Client: The target is the nucleotidyltransferase domain-containing protein from Candidatus Nanohalobium constans, possibly one domain of a longer chain. Its sequence is: MSELPHRKAFEQFAEQAQKELGDSLDKLFLYGSVACDQQTEQSDVDILAVVEVTDQKEKLRDIAFEIGIQYGISFSPIVKTEKEYEEMKNTVYGREVRSTGELYV
The binder is a nanobody of 118 residues, numbered straight along the chain rather than by an antibody scheme. The starting sequence is: EVQLQASGGGLVQPGGSLRLSCAASGIRLILLVVSWYRQAPGKQREVVATIGVNGSTNYQDSVEGRFTISRDMAKNTVYLQMNSLKPEDTAVYFCNARKASRSKVDYWGQGTQVTVSS

Predicted complex (target, then binder):
């Protein structure tokens, strides 16, 4: 039994996001304390998502908010377009997400 | 960096069995469609078995009833159990992972040789 809901919440977010965005969801990373199995009750679910177009950003943030309410936790979604991701993926932040996070799509 | 590693091939007599493994690093397979392909010398690569995100399976007619695709998501690995092997199953076997929706990007593993000697 998982004592904290963060991974389950993330998995539900990922399934919903893939269902609603389909091919528009290019990449999805889970990172931060949840990815390292070091989350506490106060931890956010840290997400980096890459989408084809800017219009998809609000949709992902809405899904994260709704699921966060359902599970009683907060998401911290960072959503980038494919172009923005290519520009940032090799920054310190981008490398940390790619090296310590978990890629799901 | 995403890597798929196919393993478990080898030399086996007709009627024998092998289990192939496709282990992934750098990506989680739970939301991906995973397929096994094979390519015999001088032939085109062909799909052998597919497992979808919901667990549904599909098989090439020539292997149905003999091969079983399965997955263990705790190990981030997909398997192909090959029973009742025939010389015509001799090929290099590859695993492939892709999004359930239409996607332009696939991930391919290096192959593992299966040889069924008559």
């Amino acid at each position: 039994m998982s004592e904290l809901p963060h991974r389950k919440a993330f998995e539900q977010f990922a399934e919903q996001a893939q269902k609603e965005l389909g091919d528009s969801l290019d990449k999805l990373f889970l990172y931060g304390s949840v990815a390292c199995d070091q989350q506490t009750e106060q931890s956010d679910v840290d997400i980096l998502a890459v989408v084809e177009v800017t219009d998809q950003k609000e949709k992902l943030r809405d899904i994260a908010f709704e699921i966060g309410i359902q599970y009683g936790i907060s998401f911290s979604p960072i959503v980038k377009t494919e172009k923005e991701y290519e520009e940032m993926k090799n920054t310190v932040y981008g490398r940390e997400v790619r090296s310590t996070g978990e890629l799901y799509v | 960096e995403v890597q798929l590693q196919a393993s478990g091939g080898g030399l086996v007599q007709p009627g024998g069995s092998l289990r192939l493994s496709c282990a992934a690093s750098g990506i989680r397979l739970i939301l991906l469609v995973v397929s096994w392909y094979r390519q015999a010398p001088g032939k085109q690569r062909e799909v052998v078995a597919t497992i979808g995100v919901n667990g549904s399976t599909n098989y090439q007619d020539s292997v149905e009833g003999r091969f079983t695709i399965s997955r263990d998501m705790a190990k981030n690995t997909v398997y192909l159990q090959m029973n009742s092997l025939k010389p015509e199953d001799t090929a290099v076997y590859f695993c492939n992972a892709r999004k359930a929706s239409r996607s332009k990007v696939d991930y391919w593993g290096q192959g593992t040789q299966v040889t069924v000697s008559s």
What does the binding site look like?

Consultant: It is a mixed surface. One helix offers Glu11, Ala14, Glu15 and Gln18, and Glu82 comes from another. Strand residues Asp26, Glu102, Leu103 and Tyr104 lie alongside loop residues Gly22, Asp23, Leu25, Glu52 and Val105. So there are greasy patches, several acids and some exposed backbone. Structures and outcomes here are all computed: every change in binding is a forecast, and none has been measured.

Client: Let's begin in CDR1, the first binding loop. What does p.Leu31Glu do to the starting design?

Consultant: It is predicted to be damaging, so the starting design remains the parent. The swap replaces a greasy side chain with an acid. However, neither the parent nor the variant settles into a docked arrangement that can be trusted, so there are no contacts to explain the drop.

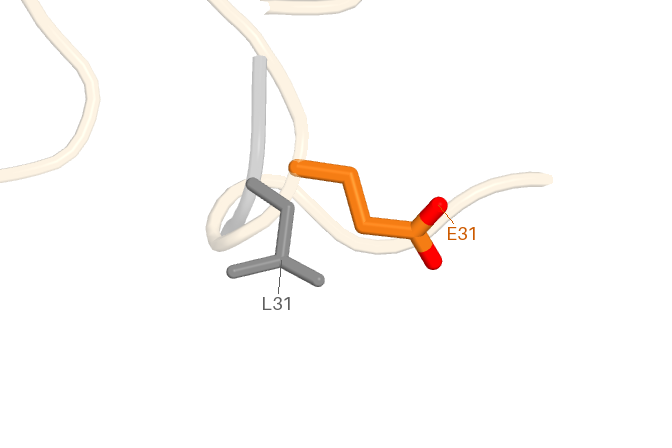
p.Leu31Glu in CDR1, with the old side chain in gray and the new one in orange; target residues would be blue, but none is close enough to be drawn. Here and below, any dashes link polar atoms that lie close in one sampled model; the text counts only contacts that most of the models share.

Client: Next door, what about p.Ile30Leu?

Consultant: This variant scores far above the starting design and becomes the parent. Ile30 had no reliable contacts to describe. Leu30 comes with a confident docked arrangement, in which it rests against Glu11, Glu15 and Tyr104 of the target. Both side chains are greasy and equal in size, differing only in where they branch, so shape may matter here. The missing earlier pose prevents a firmer explanation.

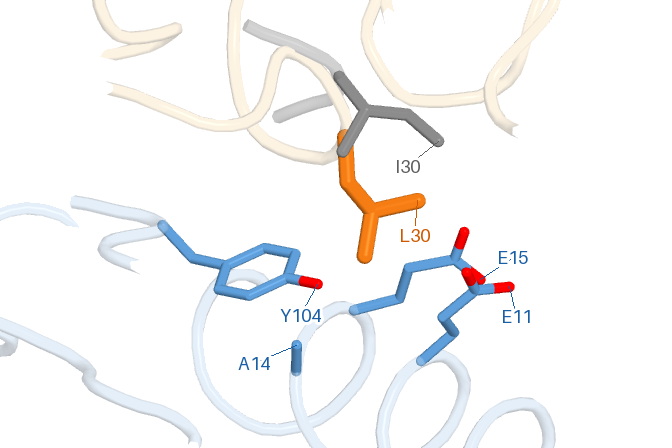
p.Ile30Leu in CDR1, shown with target residues Glu11, Ala14, Glu15 and Tyr104.

Client: Now CDR3, the third loop. How does p.Ser103Asp fare?

Consultant: It is predicted to be tolerated, with binding about level with the parent, which stays in place. The binder's Ser103 makes only a slight contact with the target's Asp23. The swap puts a second negative charge near that acid, which would normally be unwelcome. Perhaps the contact is too marginal for the repulsion to count for much.

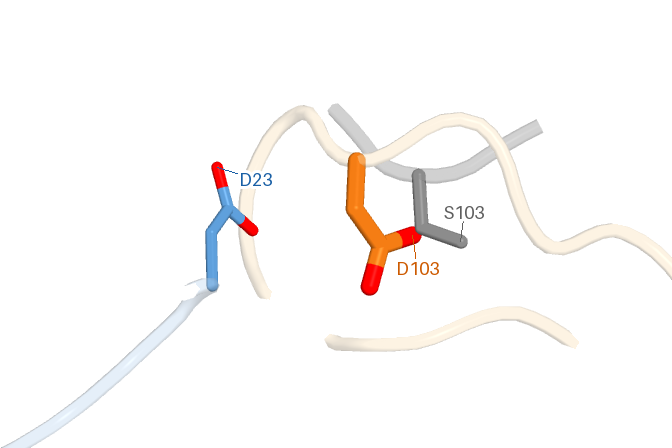
p.Ser103Asp in CDR3, shown with target residue Asp23.

Client: Back to position 31, this time with p.Leu31Pro?

Consultant: The variant is expected to be a much weaker binder, and the parent is kept. In the parent, Leu31 lies against the target's Ala14, Glu15, Gln18, Tyr104 and Val105, and its own backbone hydrogen-bonds to Gln18. With Pro31, no dependable docking remains. Proline is smaller and stiffens the backbone, which probably suits neither role.

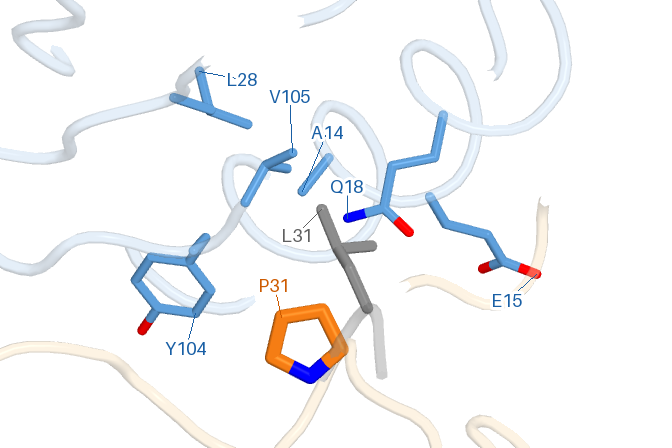
p.Leu31Pro in CDR1, shown with target residues Ala14, Glu15, Gln18, Leu28, Tyr104 and Val105.

Client: What happens at the start of that loop, with p.Gly26Ser?

Consultant: Predicted affinity is lower, so the parent is unchanged. Gly26 only grazes the target's Leu103, and Ser26 does the same. The visible difference is elsewhere: the binder's Ser101 no longer rests against the target's Asp23. That loss may contribute, but the contacts at position 26 itself do not account for the result.

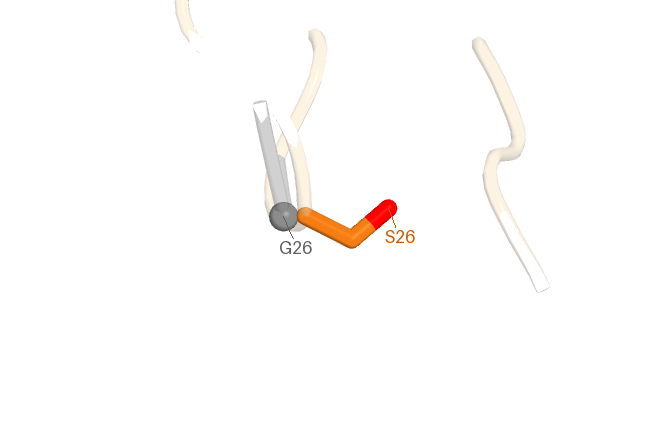
p.Gly26Ser in CDR1, where no target residue is close enough to be drawn.

Client: And p.Ile27Tyr, one residue along?

Consultant: It is predicted to destabilize the complex severely, and the parent stands. Ile27 sits against Leu103 and Tyr104 of the target, a largely greasy spot. The variant has no docking that can be relied on. Tyrosine brings both more bulk and a polar hydroxyl group, and either could be the problem; this swap alone cannot separate them.

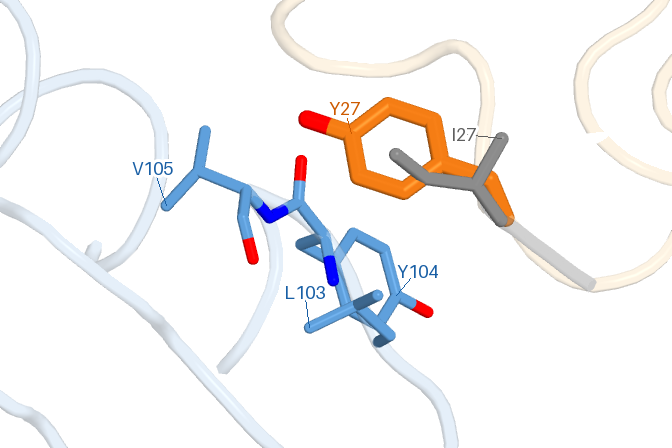
p.Ile27Tyr in CDR1, shown with target residues Leu103, Tyr104 and Val105.

Client: CDR2 hasn't come up yet. What about p.Gly52Ser there?

Consultant: The swap makes next to no difference to predicted binding, and the parent is retained. Neither Gly52 nor Ser52 has a lasting contact with the target. A small polar side chain in place of a glycine, away from the interface, would be expected to have little effect.

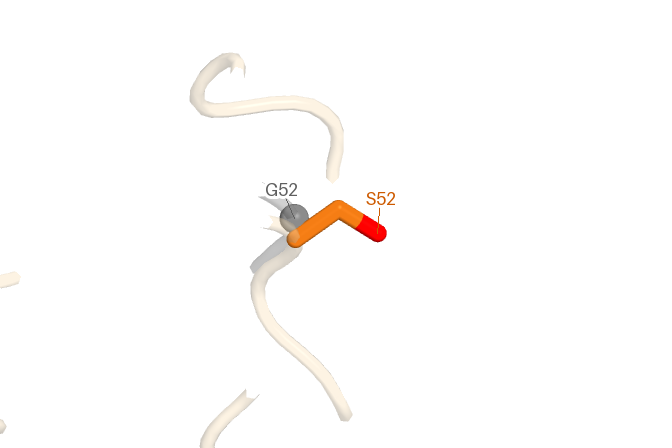
p.Gly52Ser in CDR2, where no target residue is close enough to be drawn.

Client: In CDR3, what does p.Lys99Arg change?

Consultant: It is predicted to be advantageous, and this variant is the new parent. Lys99 rests against the target's Val105. Arg99 keeps that contact and its side chain adds hydrogen bonds to the backbone of Gly22 and Leu25. Arginine's broader, multi-nitrogen tip can serve several partners at once, a plausible source of the gain. It outweighs one loss, the binder's Ser101 against the target's Asp23.

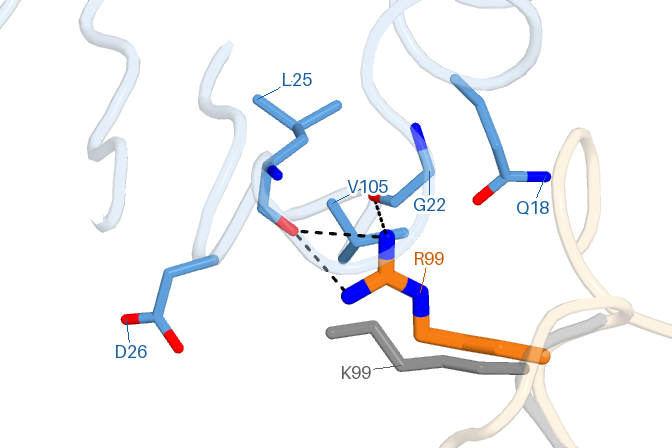
p.Lys99Arg in CDR3, shown with target residues Gln18, Gly22, Leu25, Asp26 and Val105.

Client: Position 27 again, now with p.Ile27Phe?

Consultant: Predicted affinity is higher, and the variant takes over as the parent. Ile27 touches the target's Leu103 and Tyr104; Phe27 lies on Leu103 and Val105 instead. Around it, Arg28 now reaches Leu103, Leu32 reaches Val105, and Arg99 bonds to the backbone of Asp26. In exchange, Leu31 leaves Val105 and Arg99 gives up the backbone of Gly22. A large, purely greasy ring seems to suit this patch. Since Phe27 is also bulky, tyrosine's hydroxyl looks the likelier culprit in the earlier swap.

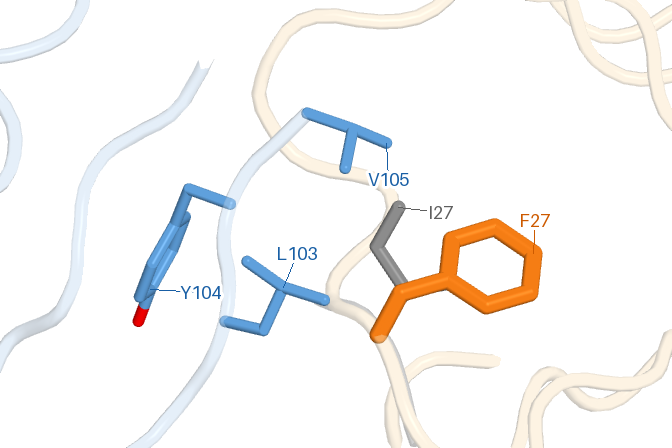
p.Ile27Phe in CDR1, shown with target residues Leu103, Tyr104 and Val105.

Client: What if position 30 turns polar, with p.Leu30Thr?

Consultant: The variant scores far below the parent, which is kept. Leu30 sits against the target's Glu11 and Tyr104. With Thr30, the modelling no longer gives a trustworthy docked arrangement. Threonine is shorter and carries a hydroxyl, so it probably offers too little greasy surface to replace leucine.

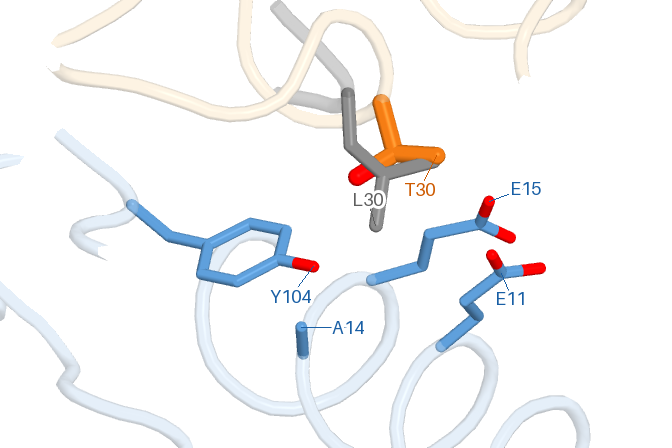
p.Leu30Thr in CDR1, shown with target residues Glu11, Ala14, Glu15 and Tyr104.

Client: Could an aromatic ring serve at position 99, as p.Arg99Tyr?

Consultant: That swap is predicted to be highly damaging, so the parent holds. Arg99 now does a great deal: its side chain hydrogen-bonds to Gln18 and to the backbone of Leu25, Asp26 and Val105, and it also lies against Gln18 and Val105. The Tyr99 variant has no convincing pose. Tyrosine has no positive charge and only one polar group at its tip, so it is unlikely to cover so many partners.

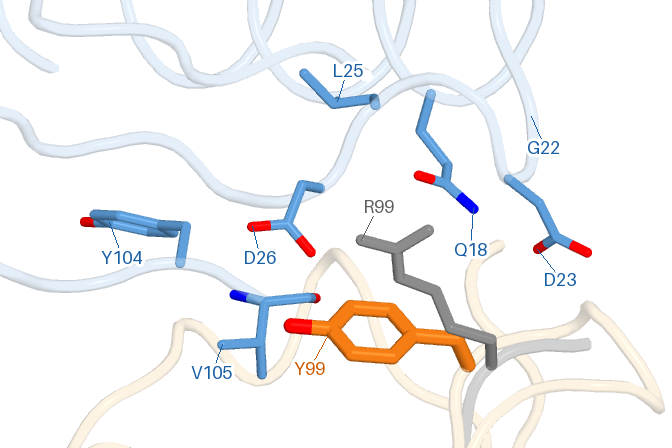
p.Arg99Tyr in CDR3, shown with target residues Gln18, Gly22, Asp23, Leu25, Asp26, Tyr104 and Val105.

Client: And an acid at position 27, p.Phe27Asp?

Consultant: It is expected to be a far weaker binder, leaving the parent as it was. Phe27 covers the target's Leu103 and Val105, while the Asp27 variant shows no reliable docking. A small, negatively charged side chain is a poor substitute for a ring against two greasy residues, which is the probable reason.

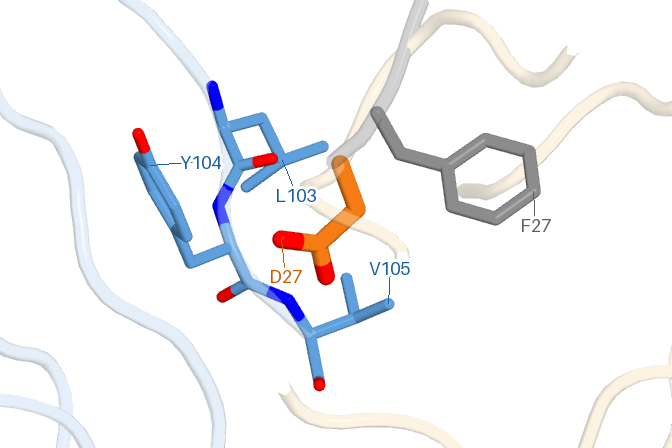
p.Phe27Asp in CDR1, shown with target residues Leu103, Tyr104 and Val105.

Client: What does p.Leu31Gly do, removing that side chain altogether?

Consultant: Predicted affinity is much lower, and the parent does not change. Leu31 rests against the target's Ala14, Glu15 and Gln18; Gly31 merely brushes Gln18. The effects spread, too. Arg28 loses Leu103, and Arg99 loses both its contact with Val105 and its hydrogen bond to that residue's backbone, though it gains one to the backbone of Gly22. Losing leucine's greasy bulk probably loosens this side of the interface.

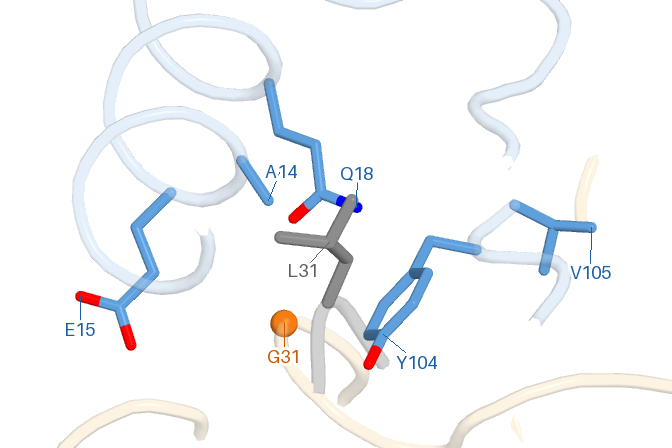
p.Leu31Gly in CDR1, shown with target residues Ala14, Glu15, Gln18, Tyr104 and Val105.

Client: Does a greasy side chain work at position 99, as in p.Arg99Leu?

Consultant: No, it is predicted to destabilize the complex strongly, and the parent remains. The hydrogen bonds of Arg99 to Gln18 and to the backbone of Leu25, Asp26 and Val105 all go. The binder docks differently, and Leu99 has no lasting contact with the target. Leucine's side chain cannot hydrogen-bond, so it has no means of replacing what arginine did.

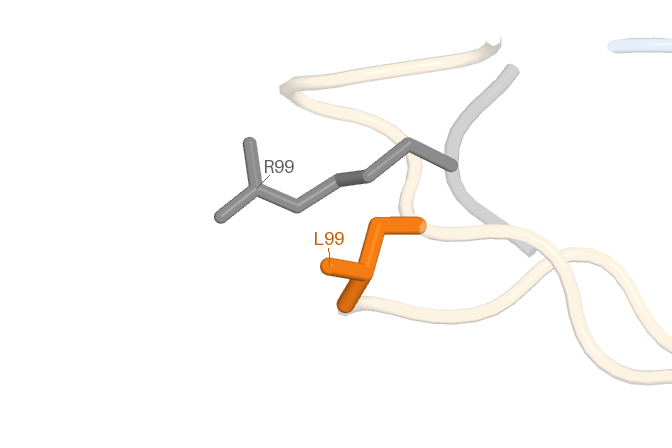
p.Arg99Leu in CDR3, where no target residue is close enough to be drawn.

Client: Then what about keeping the positive charge, with p.Arg99Lys?

Consultant: This too scores far below the parent, which stays. Lys99 is left without a dependable pose in which to replace arginine's bonds to Gln18 and the loop backbone. Charge alone therefore seems insufficient; lysine has a single nitrogen at its tip and probably cannot satisfy as many partners. There is a puzzle, though. Lysine did support a confident pose when position 27 was isoleucine, so its effect may depend on the surrounding residues.

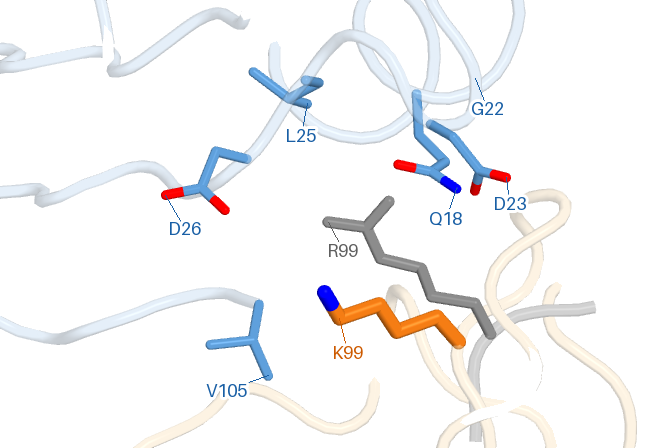
p.Arg99Lys in CDR3, shown with target residues Gln18, Gly22, Asp23, Leu25, Asp26 and Val105.

Client: And p.Gly26Leu, a bulkier side chain at the start of CDR1?

Consultant: It is predicted to be damaging, and the parent is kept. Like Gly26, Leu26 only skims the target's Leu103. Elsewhere, the binder's Arg102 gains a contact with Asp23 and its Tyr107 gains one with Val105. Against that, the binder's Ser103 loses its hydrogen bond to Asp23, and the binder's Val105 leaves the target's Val105. With gains and losses this mixed, the contacts give no clear reason.

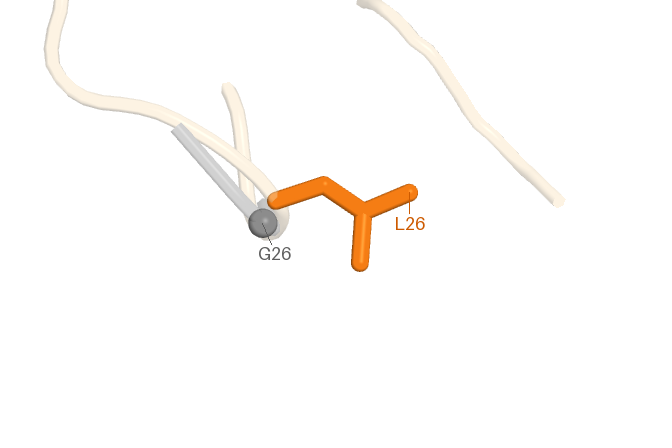
p.Gly26Leu in CDR1, where no target residue is close enough to be drawn.

Client: So which design stands best overall, and what is its sequence?

Consultant: The best is the parent carrying p.Ile27Phe + p.Ile30Leu + p.Lys99Arg, predicted to bind far better than the starting design and with a confident modelled interface. Its sequence is: EVQLQASGGGLVQPGGSLRLSCAASGFRLLLLVVSWYRQAPGKQREVVATIGVNGSTNYQDSVEGRFTISRDMAKNTVYLQMNSLKPEDTAVYFCNARRASRSKVDYWGQGTQVTVSS

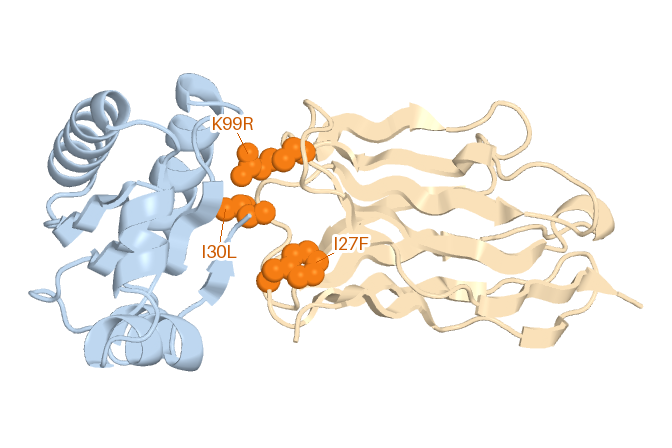
The whole complex, with the target in pale blue, the binder in pale orange, and the side chains that differ from the start as orange spheres.

Client: What does this target want from a binder?

Consultant: The predictions favor a greasy CDR1 working with an arginine in CDR3. At position 27, phenylalanine does best against the target's Leu103 and Val105; isoleucine is workable, while tyrosine and aspartate are not. Position 30 favors leucine beside Glu11 and Tyr104, and threonine fails there. Position 31 also favors leucine, against Ala14, Glu15 and Gln18. Proline and glycine are heavily penalized; glutamate also does worse, though it was tried only before a confident pose existed.

At position 99, arginine is favored for its many hydrogen bonds. Tyrosine, leucine and lysine all fall far short in the latest parent, although lysine was serviceable in an earlier one.

Glycine is best kept at position 26, since serine and leucine both lower the predicted affinity for unclear reasons. Position 52 tolerates serine. Aspartate at 103 was tolerated early on, but Ser103 now hydrogen-bonds to the target's Asp23, so that tolerance may no longer hold. Arg28, Leu32, Ser101 and the binder's Val105 also touch the target, but no swap has tested them.

Above all, avoid polar or charged replacements at positions 27 and 30, the loss of leucine's bulk at 31, and anything at 99 that cannot match arginine's hydrogen bonding.